Client: A tryptophan stands out at this site on the target, a DUF7716 domain-containing protein.

The target sequence is: MIKFIGIKNLIDSKENLSDYGFIYTLRNDDVETREGLLKCTFLLPENENDELLIESNKDYKNWLESPTFTDVVNNYMENHSDAATHSLINAVLHYWNHDDFLD

The starting 81-residue minibinder is: MSQEEIDEMIKNFKENKEFALDEAEKLRKAGPDAITPSYLKRFRSEFGTKPGRKSPEDVYRFLMRMAERAQIWIEILERMQ

Predicted structure:
């Protein structure tokens, strides 16, 4: 199981994320605000046993699918070269709230 | 894994399955008007994510897939007993 503390570390690792499956957070983590995402614990299963342990535990929740997260960040970067971390976080929040990419 | 841990996992998957089926039935009865911004916010709170497409049929299928996946885990865990 791979763990990232804060969305910046997750963004920095996007090229190494899985092509399938969900990214998970702690159930009580705030995924609705920038300040919350900066403090979230992101969990990525490496195999089916990790998935079983995470999905069977009410302390965790699904967040975004891994390829969806990568696509959101890459789409914004394609339209904004050298985008700052705060702008990438805003693109993720936009997708979370609107189910549409921020251009 | 202890028997207590397996039993707790089964309980949690059964609760997840029941929740997904109940929400799917509500959508079937209420139709497309049930998919409101408020519903989607609550959906994200309960499941952590939402279907990639937002049609009522996509949400319904997502809920049914979640229920099916929960049932598969229940069956695997029951075979471990």
């Amino acid at each position: 199981m791979i763990k990232f503390i804060g969305i910046k570390n997750l963004i920095d690792s996007k090229e190494n994320l899985s092509d399938y499956g969900f990214i998970y957070t702690l159930r009580n983590d705030d995924v609705e605000t920038r300040e919350g995402l900066l403090k979230c614990t992101f969990l990525l299963p490496e195999n089916e046993n990790d998935e079983l342990l995470i999905e069977s535990n009410k302390d965790y929740k699904n967040w975004l699918e891994s390829p969806t997260f990568t696509d959101v960040v890459n789409n914004y970067m394609e339209n904004h070269s050298d985008a700052a971390t705060h702008s990438l976080i805003n693109a993720v929040l936009h997708y979370w709230n609107h189910d549409d990419f921020l251009d | 894994m202890s028997q207590e841990e397996i039993d707790e996992m089964i309980k949690n998957f059964k609760e997840n399955k029941e929740f997904a089926l109940d929400e799917a039935e509500k959508l079937r009865k209420a139709g497309p008007d049930a998919i409101t911004p408020s519903y989607l916010k609550r959906f994200r709170s309960e499941f952590g994510t939402k279907p990639g497409r937002k049609s009522p049929e996509d949400v319904y299928r997502f809920l049914m897939r979640m229920a099916e996946r929960a049932q598969i885990w229940i069956e695997i865990l029951e075979r471990m007993q």

How do they meet?

Consultant: The binder's second helix and the following loop reach that tryptophan, target Trp96. Its first and third helices meet a target helix bearing Leu52, Glu55 and Ser56. Every structure and binding effect we discuss is a computational prediction, not a measurement. Each mutant is built on and compared with the best binder so far, the reference.

Client: What is the expected outcome of leucine in place of Glu15 and methionine in place of Gly52?

Consultant: Probably diminished binding, so the reference stays. Binder Glu15 forms a salt bridge with target Lys58, which leucine cannot make, while Gly52 has no lasting contact. The mutant has no reliable placement, and neither replacement can be blamed alone.

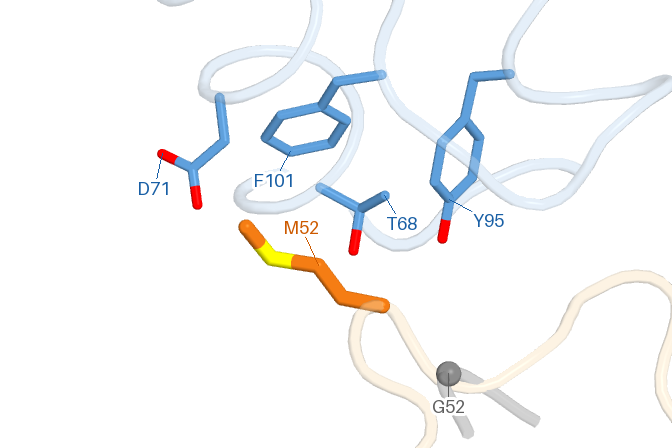
Methionine in place of Gly52 near target Thr68 and Tyr95, with the old residue gray, the new orange and the target's blue. The close-ups each come from a single predicted structure, whose polar contacts are dashed; some don't hold up in repeat predictions, and the text doesn't count them.

Client: What happens to affinity with glutamine in place of Asn16 and leucine in place of Ile35?

Consultant: Predicted affinity rises, and this becomes the reference. Binder position 16 grazes target Glu55 before and after, and position 35 has no steady partner. A backbone hydrogen bond appears between binder Glu46 and target Arg27, but the replacements' own contacts don't explain the gain.

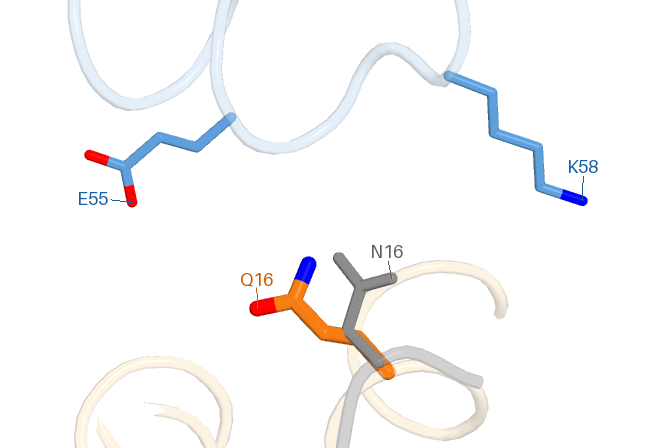
Glutamine in place of Asn16, near target Glu55 and Lys58.

Client: In what direction, if any, would tyrosine in place of Phe13 move binding?

Consultant: Sharply downward, in the prediction. Binder Phe13 nestles against target Leu52, Glu55 and Ser56, whereas the mutant finds no convincing arrangement. Tyrosine adds only a hydroxyl, which suggests a snug spot with little tolerance for extra size or polarity.

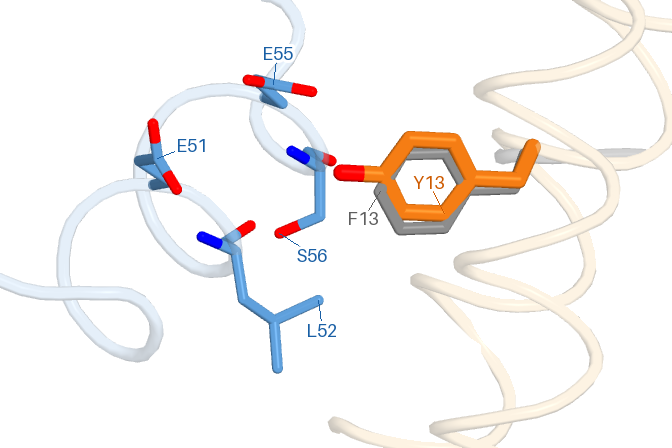
Tyrosine in place of Phe13, overlaid on the reference pose near target Leu52, Glu55 and Ser56.

Client: What should I expect from tyrosine in place of Ile76?

Consultant: Probably improved binding, so it is carried forward. Isoleucine has no consistent contact, while tyrosine just reaches target Leu52, perhaps covering more of that hydrophobic side chain. The gain comes although binder Arg44, Ser45 and Lys50 lose contacts with target Glu32, Arg27 and Trp96, respectively.

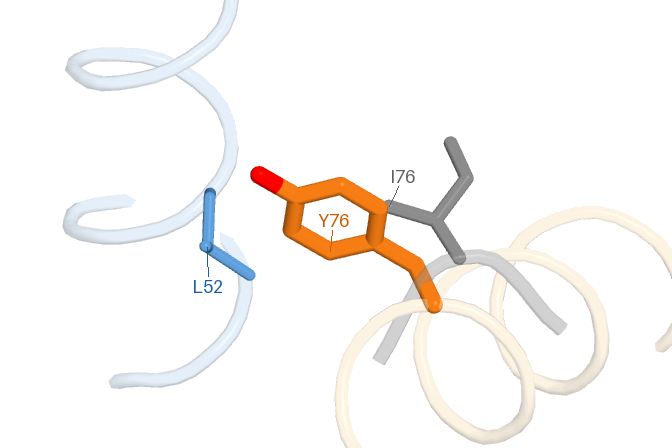
Tyrosine in place of Ile76, near target Leu52.

Client: How does affinity respond to alanine in place of Phe13 and asparagine in place of Ser45?

Consultant: Computed affinity falls steeply, with no dependable bound structure. Alanine removes the ring lying against the target helix, whereas binder Ser45 only brushes target Lys61. The missing ring is the likelier cause, though the pair doesn't isolate it.

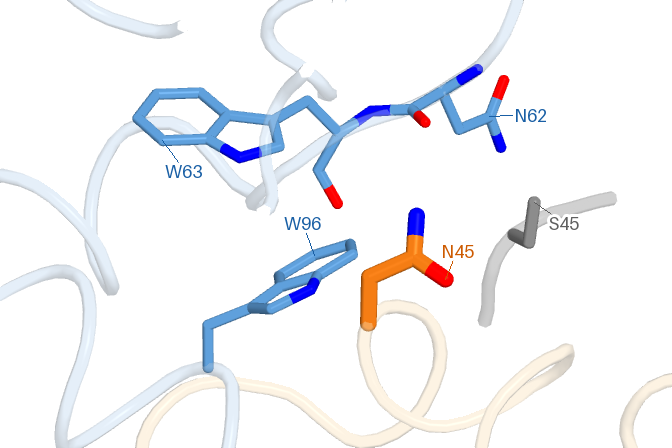
Asparagine in place of Ser45, overlaid on the reference pose near target Asn62, Trp63 and Trp96.

Client: Which way would arginine in place of Phe13 move binding?

Consultant: Far downward, as modelled, and the mutant's placement is uncertain. A flexible, charged chain presumably cannot reproduce the ring's fit against target Leu52, even with target Glu55 nearby as a possible partner.

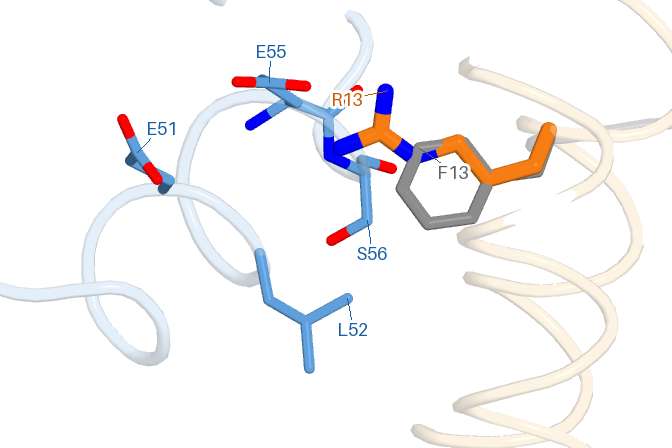
Arginine in place of Phe13, overlaid on the reference pose near target Leu52 and Glu55.

Client: What is the likely outcome of glutamate in place of Gln16?

Consultant: Greatly diminished binding is predicted. In the current reference, binder Gln16 hydrogen-bonds to the backbone of target Glu55; glutamate merely skims that residue. Its shape is similar, but it lacks the amide's hydrogen-bond donor and may be repelled by the target's negative charge.

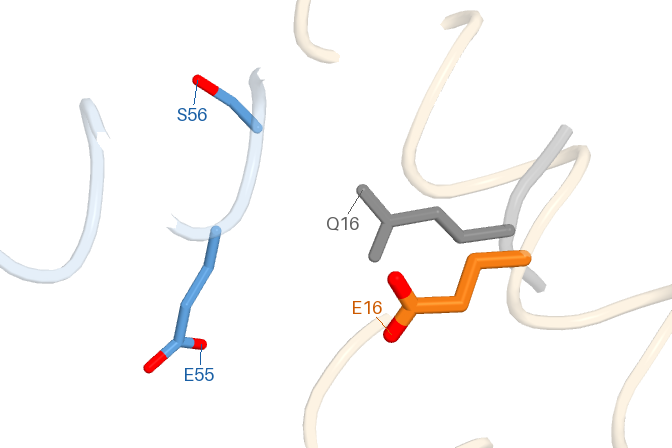
Glutamate in place of Gln16, near target Glu55 and Ser56.

Client: What happens to affinity with leucine in place of Gly48?

Consultant: Predicted affinity falls. This binder loop glycine lightly touches target Asn62, Trp63, Leu64 and Trp96, while leucine leans on target Lys61 instead. The added bulk plausibly pushes the loop from its seat.

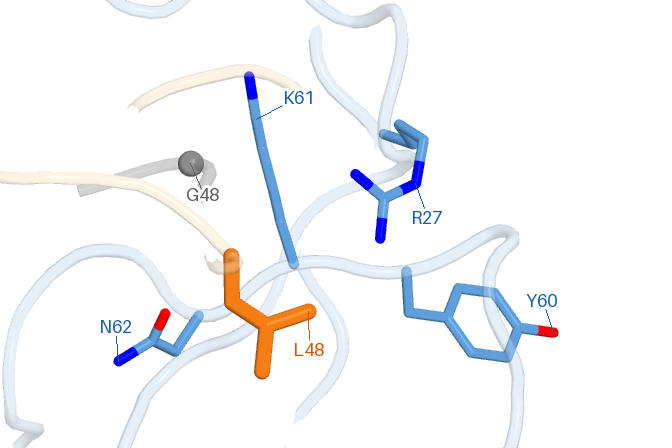
Leucine in place of Gly48 near target Lys61 and Asn62, with the old binder overlaid on the new pose.

Client: Where would glutamate in place of Lys11 and threonine in place of Asn12 take binding?

Consultant: Downward, by prediction. Glutamate removes a positive charge near target Lys58, and binder Lys50 regains packing against target Trp96. But Asn12 hydrogen-bonds to the backbone of target Ser56 and rests against Lys58, whereas threonine only presses against Ser56. That loss may outweigh any relief of repulsion.

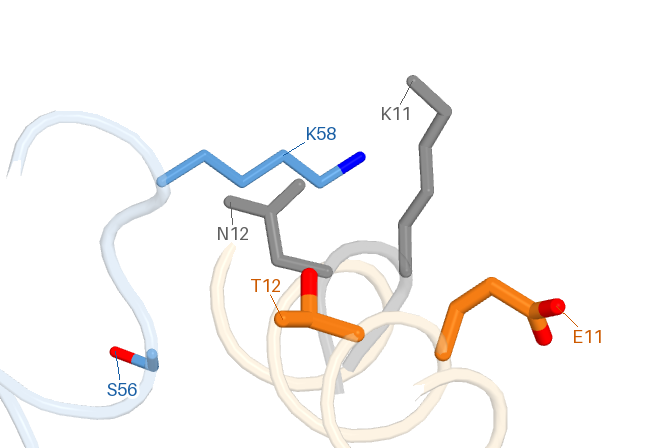
Threonine in place of Asn12 and glutamate in place of Lys11, near target Ser56 and Lys58.

Client: What is expected of tyrosine in place of Leu77?

Consultant: Much weaker predicted binding. Binder Leu77 sits against target Leu52, and no trustworthy complex emerges with tyrosine. Unlike neighbouring position 76, this one is already in contact, so it may lack room for a ring.

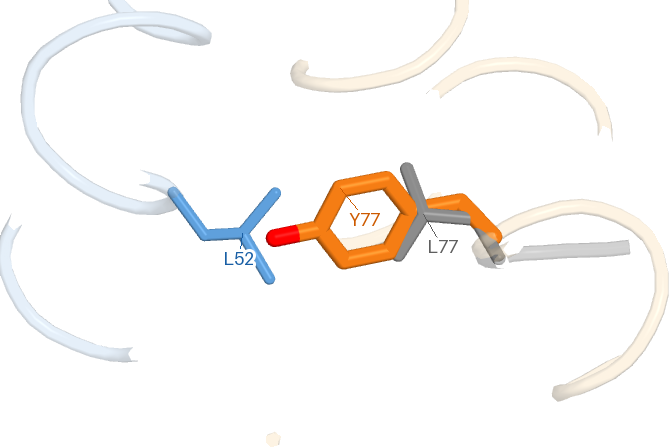
Tyrosine in place of Leu77, overlaid on the reference pose near target Leu52.

Client: What does arginine in place of Trp73 do to affinity?

Consultant: Modelled affinity drops sharply. Binder Trp73 lies across target Glu48, Glu51 and Leu52 and hydrogen-bonds to Glu55. Arginine still meets Leu52 and forms salt bridges with those glutamates, and binder Arg44 gains one with target Glu32. Apparently these charge pairs, which compete with water, cannot make up for the broad ring.

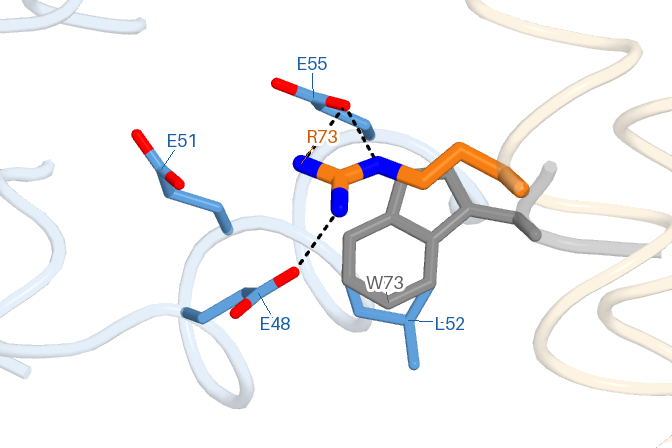
Arginine in place of Trp73, near target Glu48, Glu51, Leu52 and Glu55.

Client: Which way does binding go with lysine in place of Met9, glutamate in place of Arg44 and valine in place of Thr49?

Consultant: Steeply downward, as computed. In the reference, Met9 touches target Leu52 and Ser56, Arg44 lies against target Trp96, and Thr49 meets target Phe22. With all three altered and no credible placement, the cause stays unresolved.

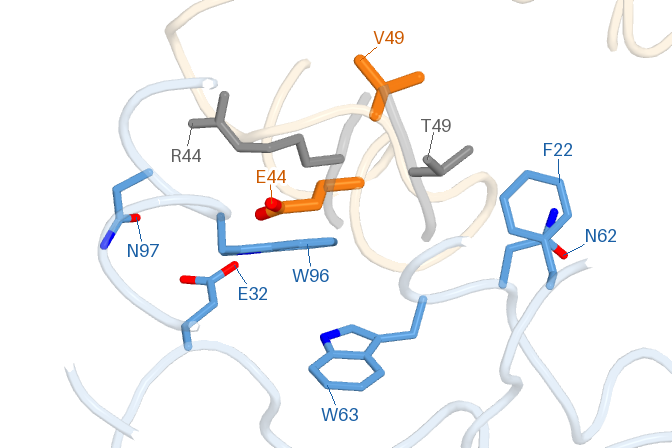
Glutamate in place of Arg44 and valine in place of Thr49, near target Phe22, Glu32 and Trp96.

Client: What is the expected outcome of serine in place of Lys54?

Consultant: Probably unchanged binding, so the reference keeps lysine. A glancing contact with target Asp99 becomes a hydrogen bond, perhaps only offsetting the lost attraction between opposite charges.

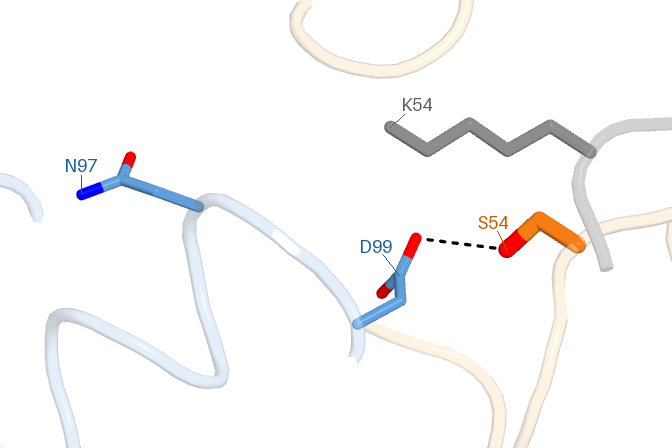
Serine in place of Lys54, near target Asn97 and Asp99.

Client: What happens to affinity with phenylalanine in place of Met9?

Consultant: It is predicted to fall. Both side chains meet target Ser56, but the ring exchanges target Leu52 for Leu53. Flexible methionine may follow this surface better.

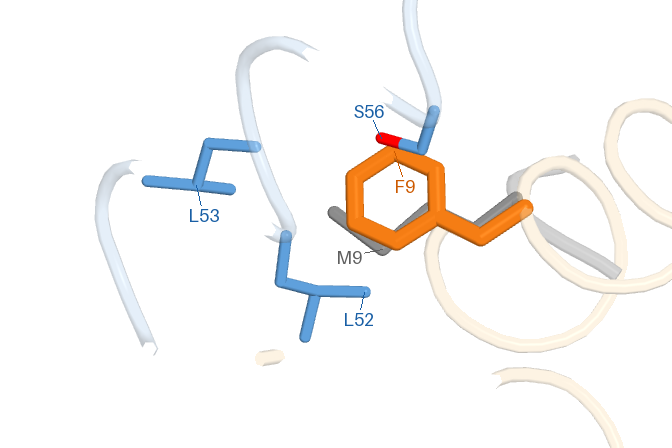
Phenylalanine in place of Met9, near target Leu52, Leu53 and Ser56.

Client: How would binding move with glutamate in place of Phe13, lysine in place of Arg44 and aspartate in place of Glu46?

Consultant: Far downward in the prediction, with no settled pose. Binder Arg44 rests on target Trp96, and binder Glu46 grazes target Arg27 and Lys61; both replacements preserve charge. Exchanging the ring beside target Leu52 and Glu55 for an acid looks more damaging, though that is an inference.

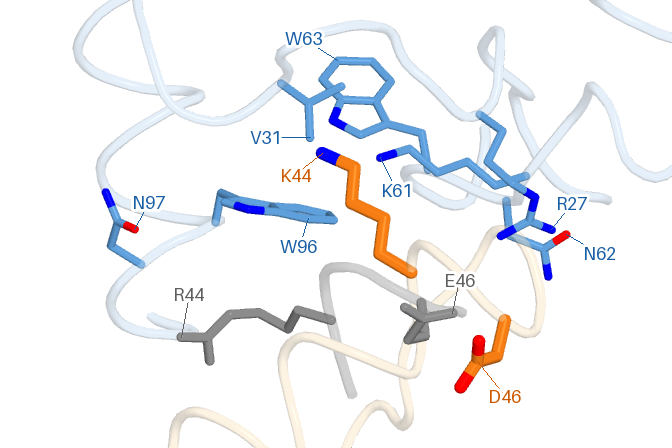
Lysine in place of Arg44 and aspartate in place of Glu46, overlaid on the reference pose near target Arg27, Lys61 and Trp96.

Client: What should I expect from phenylalanine in place of Tyr39, arginine in place of Ser45 and phenylalanine in place of Met66?

Consultant: Improved binding is predicted, and all three enter the reference. Binder position 39 still has no steady partner. Position 45 keeps its light touch on target Lys61 and adds one on Arg27, while position 66 newly brushes target Asn62. These faint contacts single out no replacement.

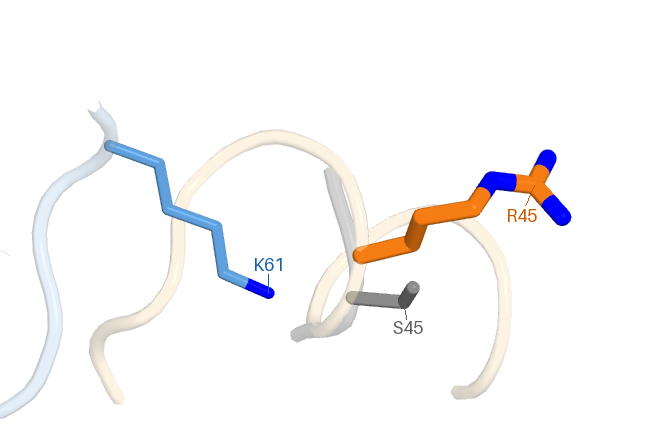
Arginine in place of Ser45, near target Lys61.

Client: How does affinity respond to isoleucine in place of Lys50?

Consultant: Computed affinity rises, making this the reference. Lysine lies against target Trp96 and Asp99 and hydrogen-bonds to the Trp96 backbone; isoleucine only grazes target Tyr95. However, binder Arg45 gains a salt bridge with target Glu32, and binder Thr49 moves from target Phe22 to Leu64 and Trp96. The benefit may come from the loop resettling.

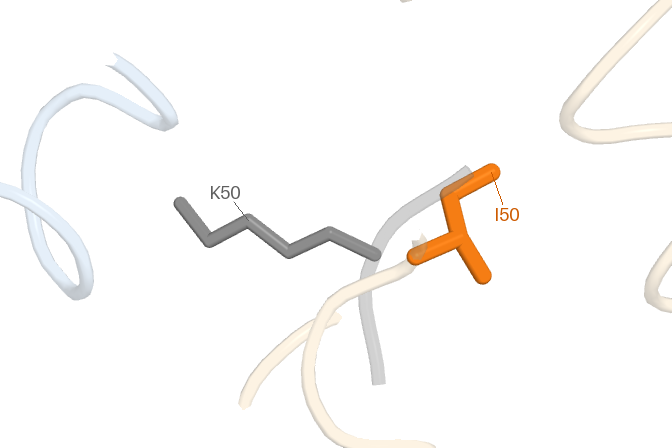
Isoleucine in place of Lys50, with the old binder overlaid on the new pose and no target residue close enough to draw.

Client: In what direction would binding move with serine in place of Asn12, lysine in place of Arg44 and glutamine in place of Gly52?

Consultant: Downward, as predicted. Serine keeps the hydrogen bond to target Ser56 but leans on that residue instead of Lys58, and binder Lys11 no longer sits near that target lysine. Lysine at 44 preserves the packing and backbone hydrogen bond with target Trp96, while glutamine loses glycine's faint touch on target Tyr95. These small shifts don't identify a cause.

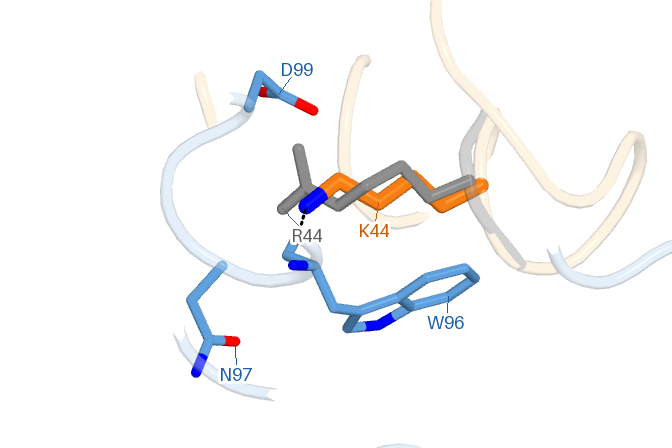
Lysine in place of Arg44, near target Trp96, Asn97 and Asp99.

Client: Which design comes out best overall?

Consultant: The reference carrying Gln16, Leu35, Phe39, Arg45, Ile50, Phe66 and Tyr76. It is predicted to bind far better than the start, with a confidently modelled interface.

Its sequence is: MSQEEIDEMIKNFKEQKEFALDEAEKLRKAGPDALTPSFLKRFRREFGTIPGRKSPEDVYRFLMRFAERAQIWIEYLERMQ

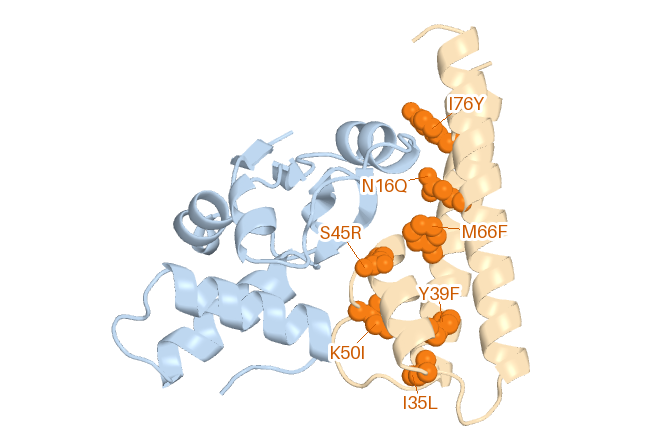
The whole final complex, with the target pale blue, the binder pale orange and side chains that differ from the start as orange spheres.

Client: So what does this target want from a binder?

Consultant: The predictions favor a fitted hydrophobic cluster around target Leu52: flexible Met9, aromatic Phe13, Trp73 and Tyr76, and aliphatic Leu77. Around it, they favor neutral amides at binder positions 12 and 16, hydrogen-bonding to the target backbone. Binder Glu15 pairs with target Lys58, and binder Arg69 with target Glu51 and Glu55.

Across the site, the favored design lays Arg44 against target Trp96 and pairs Arg45 and Glu46 with target Glu32 and Arg27. Binder Phe47 and Thr49 make backbone hydrogen bonds with target Asn62 and Trp63, and binder Phe62 covers target Phe22. In the binder's loop, glycine is preferred to leucine at 48, and isoleucine to lysine at 50.

The predictions argue against added polarity or charge at binder position 13, an acid at 16, aromatic rings at 9 or 77, and trading Trp73 for salt bridges.